Mutating a nanobody against an ASPP2-like RA domain protein

A phenylalanine on a helix marks this binding site, its aromatic ring lying near a strand that carries both nonpolar side chains and a glutamate. The target is the apoptosis-stimulating of p53 protein 2-like RA domain-containing protein from Euteleostomi, possibly a single domain of it, and the binder is a nanobody. Nothing here has been measured in a laboratory: all structures and binding outcomes are a model's predictions.

Target sequence: MLNFDCRSMILTVYLSDGEQALTEVPITPETSCRDVVEFCKEPGESGCHLAEVWRGNERAIPFEHMMYEHLQKWGPRKQEVKFFLRHEDSPTESSDQGGCNSNPFAVCN

Starting nanobody: QGQLVESGGGLVQPGGSLRLSCADAGDNFSRNVMAWYRQAPGKERELVARIGSEKFIDYADFVKGRFTISRDNAKSTLYLQMNSLKPEDTAMYYCARAARKSWLEEAFDYWGQGTRVTVSA

Predicted starting complex, target first:
Amino acid sequence: MLNFDCRSMILTVYLSDGEQALTEVPITPETSCRDVVEFCKEPGESGCHLAEVWRGNERAIPFEHMMYEHLQKWGPRKQEVKFFLRHEDSPTESSDQGGCNSNPFAVCN
Amino acid sequence: QGQLVESGGGLVQPGGSLRLSCADAGDNFSRNVMAWYRQAPGKERELVARIGSEKFIDYADFVKGRFTISRDNAKSTLYLQMNSLKPEDTAMYYCARAARKSWLEEAFDYWGQGTRVTVSA
Repeated sequence: MLNFDCRSMILTVYLSDGEQALTEVPITPETSCRDVVEFCKEPGESGCHLAEVWRGNERAIPFEHMMYEHLQKWGPRKQEVKFFLRHEDSPTESSDQGGCNSNPFAVCN
Repeated sequence: QGQLVESGGGLVQPGGSLRLSCADAGDNFSRNVMAWYRQAPGKERELVARIGSEKFIDYADFVKGRFTISRDNAKSTLYLQMNSLKPEDTAMYYCARAARKSWLEEAFDYWGQGTRVTVSA
């Protein structure tokens, strides 16, 4: 029985670059990235996605990712990562598709 | 000045049902986590249920499937459907709204005056 270990955490998501507006989102093993985006966005907003920024490198998190597992893959480095709600913009991500070579600081084994 | 106004409380027999409503005059009702709390005489106020969006709902263990929280953003109204009521559910029920988009209980800064629920034969 795992009821002694609450399998949830709180994720801080910044709603703007100014970091004045933020939200605190519950993350369980069943929480998808899409769920986080829906929690953070305003009613009627479209074209939102969740981004993670680590040491100046920004990446969009795929909507279908399960966020609990995703955060565990960051491990201790998740404290260095900031998460942002981003709005639709031009496709500007010209980096490769996110293999280990394209993110030298990610734990991607 | 966003005010929370609860209604729907009353006297009901064990096994009965009540539907509580909480009207919120604020223009940003749908953006923030809302909750129902209750306080029985001589007890501390306790969380009954909270809702952020339809996929973000949490119930206290004592609810055990008997209550359903919901919100209607078009009407700026929070609901608590209470079924299979027990005498232990007798309490003042309060509506609360977080001041910001936060799941944390400490973020609940806006409270209604409460509606009384009495469950007795």

Numbering runs sequentially along each chain and follows no antibody scheme. In the nanobody's first binding loop, CDR1, Arg31 rests on target Pro43 and Val33 on target Phe39. In CDR2, Lys55 forms a salt bridge with target Asp35, and Phe56 lies between helix and strand. CDR3, from Arg100 to Leu104, gathers around target Glu24. Each mutant is built on the running best, initially this starting design, and compared with it.

What happens when G52A is combined with L104S? Predicted affinity falls steeply. Binder Gly52 only grazes target Phe39, while Leu104 lies against target Ile10 and Glu24, and the mutant cannot be placed reliably. Serine may be too small and polar to cover Ile10, or alanine may restrict a backbone that glycine leaves flexible. The pair does not separate these possibilities.

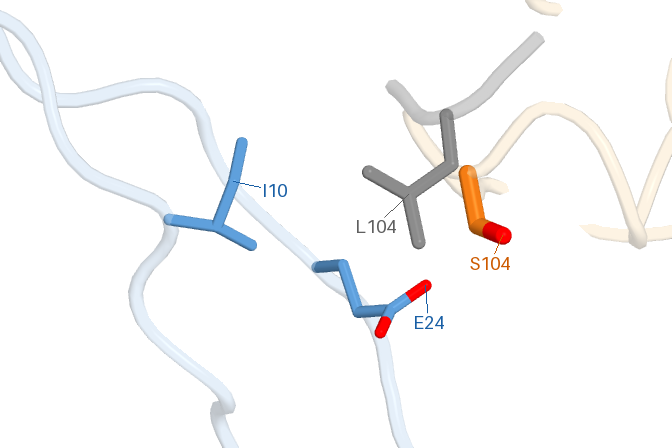
L104S beside target Ile10 and Glu24, with the old side chain in gray, the new one in orange and target residues in blue. The close-ups each come from a single predicted structure, whose polar contacts are dashed; the text follows the consensus of the predictions, so the two can differ.

How does the design fare with F56I and S102E? It is far less likely to bind, by the model. Binder Phe56 spans target Val25, Pro26, Thr31, Asp35 and Phe39, and binder Ser102 hydrogen-bonds to target Glu24. With no dependable mutant structure, the reasons are inferred: isoleucine lacks the ring's broad face, and the new glutamate would bring like charges together.

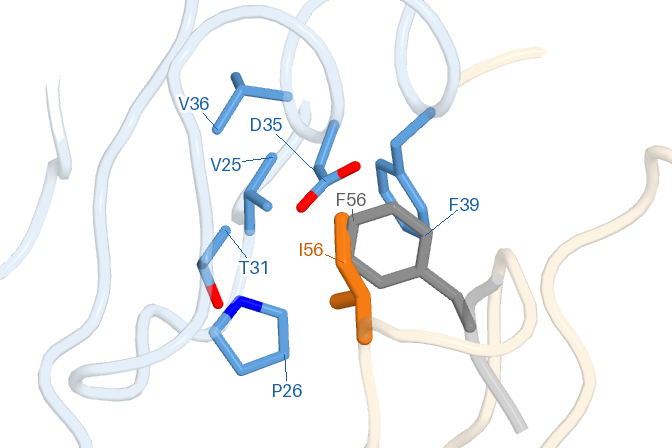
F56I among target Val25, Pro26, Thr31, Asp35 and Phe39.

What do G52K and Y59F do together? They are predicted to boost binding, and this mutant becomes the running best. Binder Lys52 lies against target Phe39, plausibly offering hydrocarbon surface that glycine lacks, while position 59 has no lasting contact before or after. Elsewhere, binder Lys101 gains a hydrogen bond to the backbone of target Cys40 and a salt bridge with target Glu42. Either mutation could contribute.

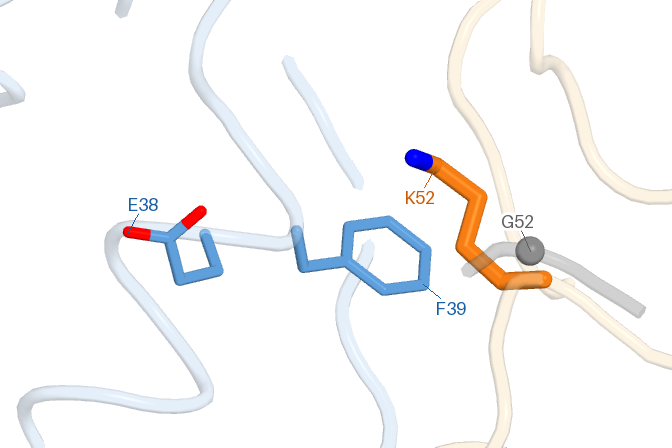
G52K next to target Glu38 and Phe39.

What is the effect of F56T alone? It is expected to hurt badly. The binder loses the ring that reaches from target Val25 and Pro26 across to Phe39, and the model finds no convincing way to dock it. This single mutation isolates the importance of Phe56, whose space a small, partly polar threonine probably cannot fill.

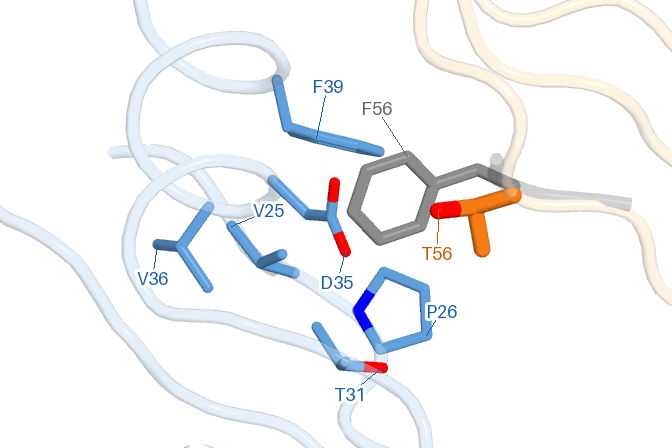
F56T laid onto the earlier design's pose, near target Val25, Pro26, Asp35 and Phe39.

Where does a mutant with K55Q and F56D stand? It comes out far behind in the prediction. In the running best, binder Lys55 leans on target Asp35, which binder Phe56 also touches. The mutant's placement is uncertain, but removing a positive charge and adding a negative one beside that aspartate could compound the loss of the ring.

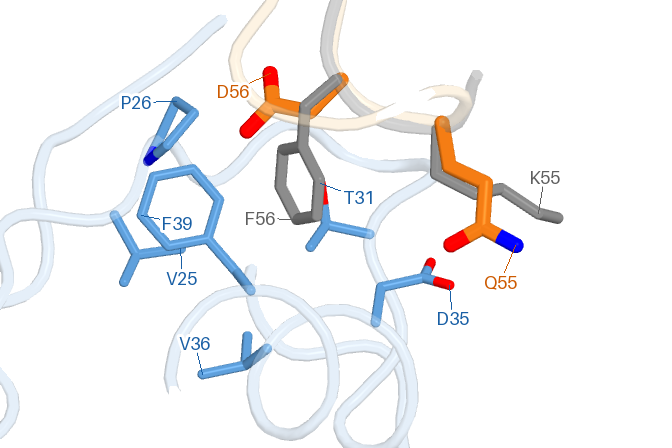
F56D and K55Q superimposed on the earlier design's pose, with target Pro26, Thr31, Asp35 and Phe39.

How does W103V change the prediction? Modelled affinity drops sharply. Binder Trp103 presses against target Pro26 and Phe39 while its backbone hydrogen-bonds to that of target Glu24. With valine, no trustworthy complex emerges. Valine could in principle make the same backbone bond, so the likelier problem is a side chain too short to reach across the nonpolar surface.

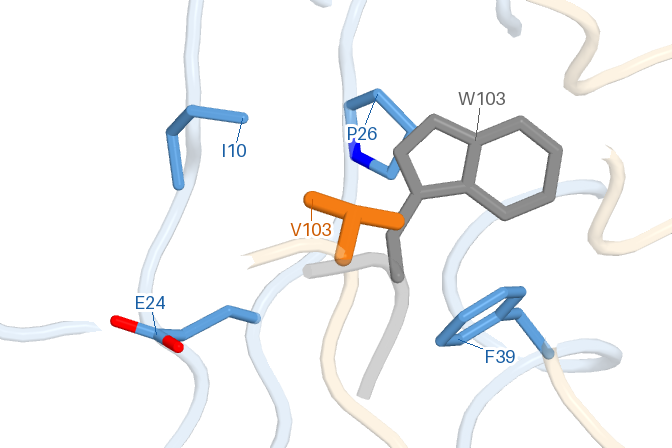
W103V with target Ile10, Glu24, Pro26 and Phe39.

What follows from F56S with K101F? The pair is predicted to diminish binding greatly, leaving no well-defined complex. Serine replaces the binder's Phe56 ring, while phenylalanine replaces a lysine that touches target Thr23, bonds to the Cys40 backbone and pairs with Glu42. A phenyl ring cannot supply those polar interactions, though the loss of Phe56 might explain the result by itself.

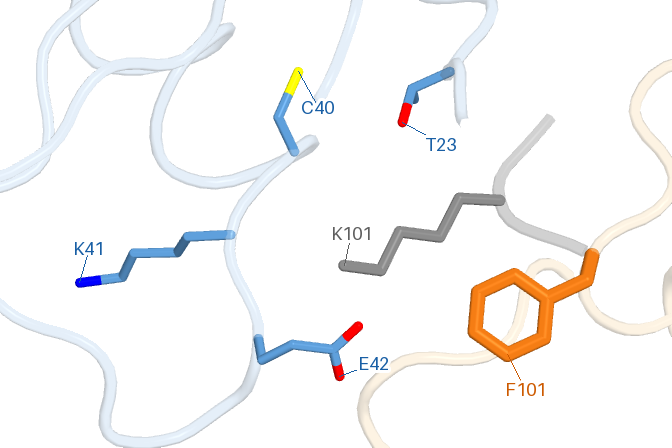
K101F laid onto the earlier design's pose, beside target Thr23, Cys40, Lys41 and Glu42.

Do K52M and W103F help or hurt? They are expected to hurt. Binder Met52 still meets target Phe39, and Phe103 keeps tryptophan's contacts with target Glu24, Pro26 and Phe39. Around them, however, binder Arg31 and Val33 lose touch with the target, while binder Lys101 moves its hydrogen bond from target Cys40 to Lys41 and settles against Phe39. The setback is milder than with W103V, suggesting that a smaller aromatic ring does part of tryptophan's job.

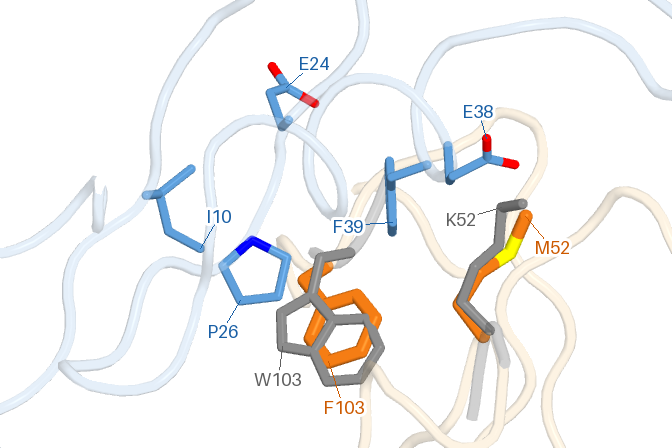
W103F and K52M with target Glu24, Pro26, Glu38 and Phe39.

What does the model make of V33Y with L104N? It rates this mutant much less likely to bind and cannot settle on its position. Binder Val33 normally touches target Phe39, where tyrosine may be too bulky. Meanwhile, asparagine would put a polar amide where binder Leu104 covers target Ile10. Either could be responsible.

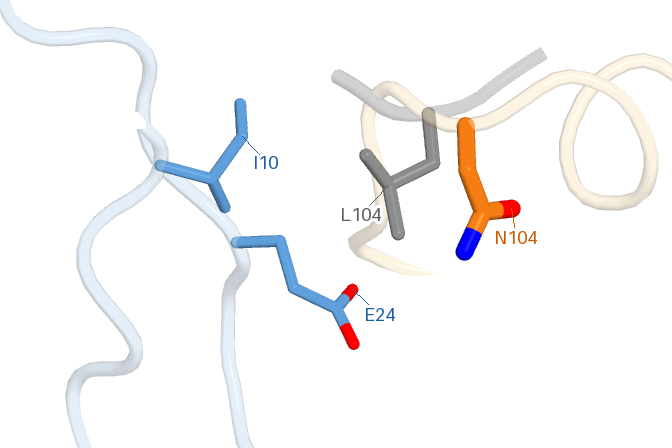
L104N superimposed on the earlier design's pose, near target Ile10 and Glu24.

How do V33A and K52A compare with the running best? Together they fall well behind in the prediction, with no reliable bound arrangement. Binder Val33 and Lys52 both contact target Phe39, so trimming both to methyl groups plausibly leaves its ring poorly covered. Ala52 also appears in the earlier G52A mutant, but has never been separated from a second mutation.

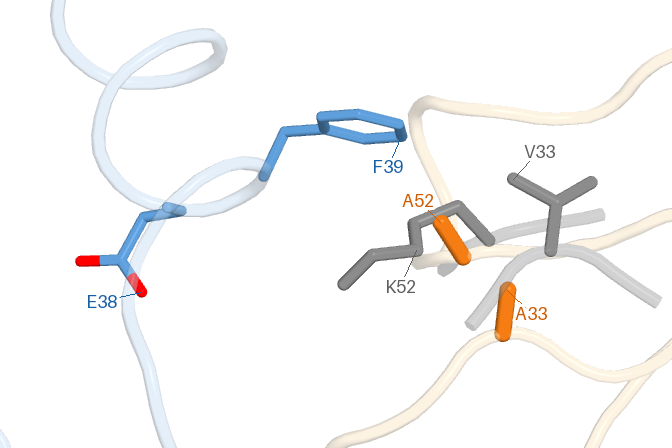
K52A and V33A beside target Glu38 and Phe39.

What comes of R31I plus F56Y? Predicted affinity plunges. Binder Arg31 had rested on target Pro43, and Phe56 between helix and strand, but the mutant's contacts cannot be assigned. Tyrosine adds only a hydroxyl, which might crowd the site or be buried without a partner. Because R31I comes with it, the case against tyrosine remains open.

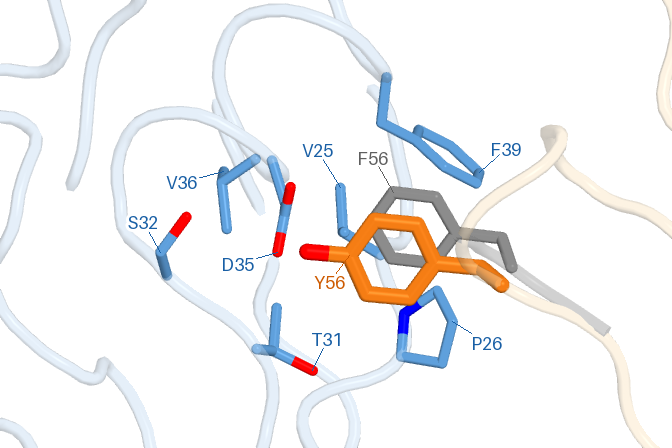
F56Y laid onto the earlier design's pose, among target Pro26, Thr31, Ser32, Asp35 and Phe39.

What if V33Y is paired with L104F? This combination is expected to hurt severely. It enlarges the binder side chains that face target Phe39 and target Ile10 and Glu24, and the model yields no credible fit. Tyr33 has now fared poorly alongside both a polar and an aromatic residue at 104, which casts suspicion on it, although both mutants also lose the leucine.

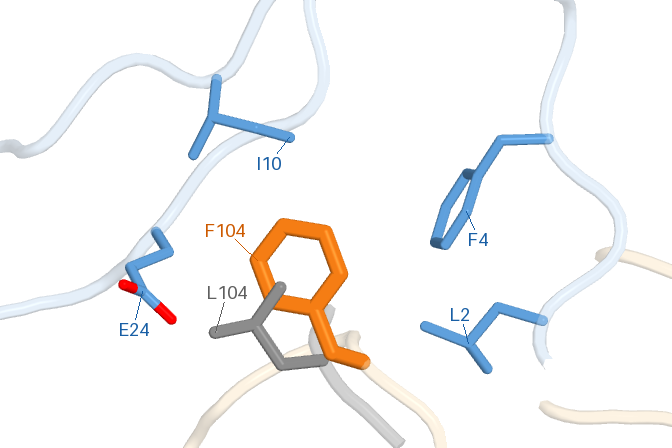
L104F near target Leu2, Phe4, Ile10 and Glu24.

How does K52M fare alongside L104S? The mutant is far less likely to bind, by the model. Binder Met52 stays against target Phe39, but Ser104 loses leucine's contact with target Ile10 and only brushes Glu24. Binder Lys101 also gives up its bonds to target Cys40 and Glu42. Both mutants containing L104S do very poorly, consistent with a need for more hydrocarbon there, though neither isolates it.

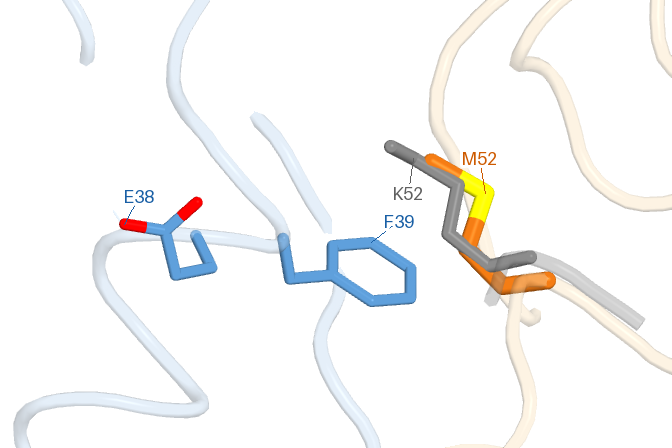
K52M next to target Glu38 and Phe39.

What does N32Y do on its own? Predicted affinity rises, and Tyr32 joins the running best. Neither asparagine nor tyrosine at this CDR1 position keeps a steady hold on the target, so the contacts do not explain the gain. An influence on the loop's shape is one possibility.

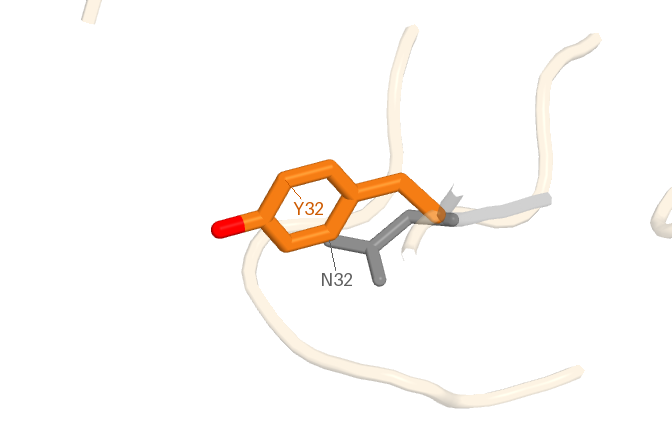
N32Y in the binder, with no target residue close enough to be drawn.

Where do S53N and D109G leave the design? It comes out ahead in the prediction, and both mutations are carried forward. Binder Asn53 lightly touches target Glu38 and Phe39, where serine had no regular contact, while CDR3 position 109 makes no lasting contact in either form. So faint a touch explains little, and the credit cannot be divided.

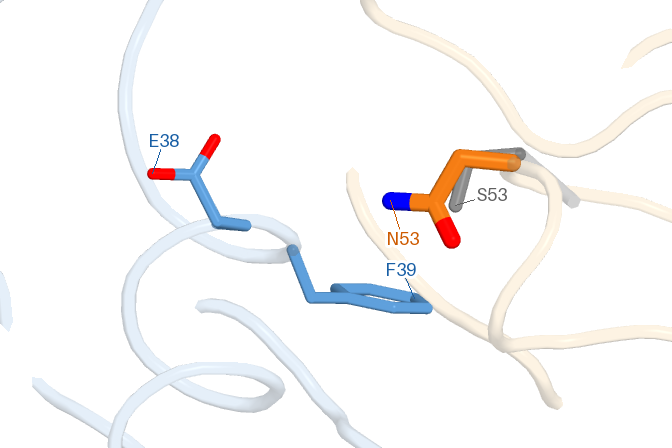
S53N beside target Glu38 and Phe39.

What is the result of F59L with R100S? The pair is predicted to diminish binding. By this stage binder Phe59 rests against target Met1, a contact that leucine loses, and serine removes the salt bridge from binder Arg100 to target Glu24. New hydrogen bonds, from binder Lys52 to the target Phe39 backbone and from the binder Lys101 backbone to target Thr23, apparently do not compensate.

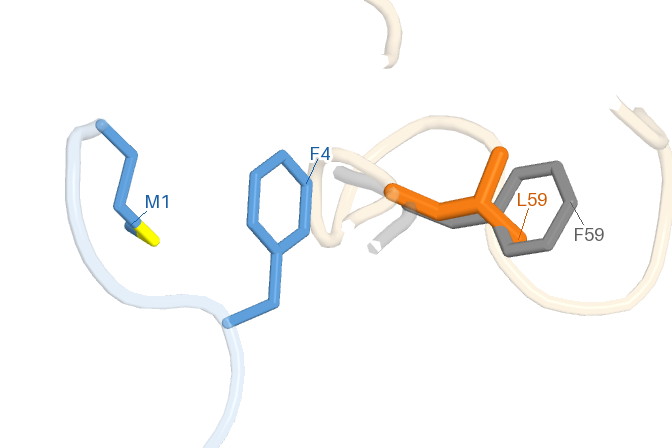
F59L near target Met1 and Phe4.

How does the interface respond to L104R? Predicted affinity is essentially unchanged, and the running best keeps leucine. Binder Arg104 preserves the packing against target Ile10 and Glu24 and adds a salt bridge to the latter. Its long hydrocarbon stem probably stands in for leucine, while the charge may add little because binder Arg100 already pairs with that glutamate.

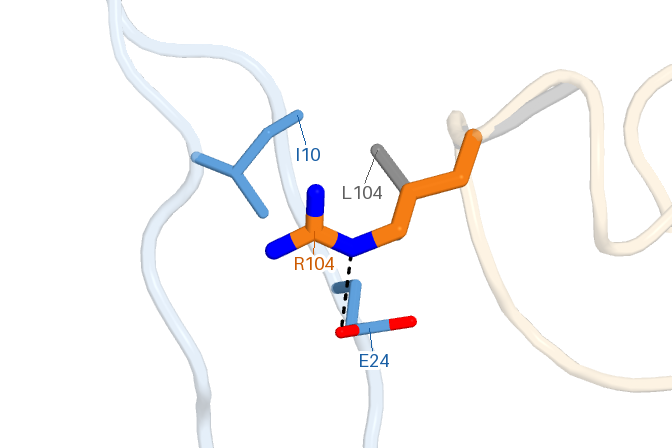
L104R with target Ile10 and Glu24.

The best design overall carries N32Y, G52K, S53N, Y59F and D109G, and comes out far ahead of the start in the prediction, with a confidently modelled interface.

Final nanobody: QGQLVESGGGLVQPGGSLRLSCADAGDNFSRYVMAWYRQAPGKERELVARIKNEKFIDFADFVKGRFTISRDNAKSTLYLQMNSLKPEDTAMYYCARAARKSWLEEAFGYWGQGTRVTVSA

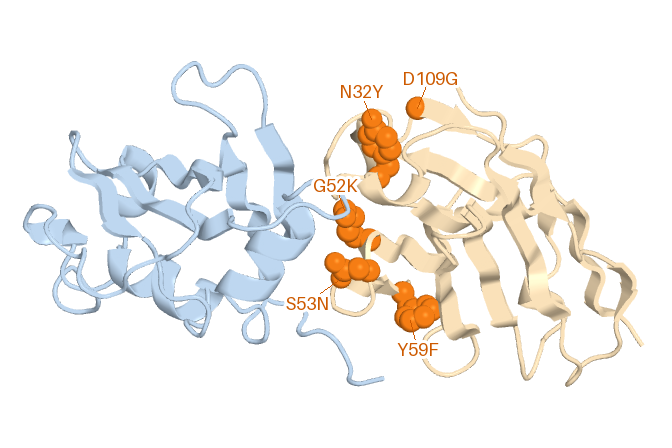
The whole final complex, with the target in pale blue, the binder in pale orange and the side chains that differ from the start as orange spheres.

The predictions favor a binder that covers target Pro26 and Phe39 with large aromatic side chains. Binder Phe56 and Trp103 have the clearest support, since replacing either alone with a small residue is very costly. Around them, the favored design sets Lys52 against target Phe39, Lys55 against target Asp35, and Ile57 and Phe59 against target Met1. Position 104 appears to need enough hydrocarbon to reach target Ile10, which leucine or arginine supplies.

The target's acidic residues appear to suit positive charges and hydrogen-bonding partners. Binder Arg100 and Ser102 engage target Glu24, as do the backbones of Lys101 and Trp103, while binder Arg31 and Lys101 form salt bridges with target Glu42. Tyr32 and the pairing of Asn53 with Gly109 are also favored in the binder, despite little direct contact.

The predictions argue most firmly against shrinking binder positions 56 and 103. On the weaker evidence of paired mutations, they also discourage small polar residues at 104, replacing Val33 with tyrosine or alanine, giving up Arg100 or Lys101, and placing acidic side chains beside target Glu24 or Asp35.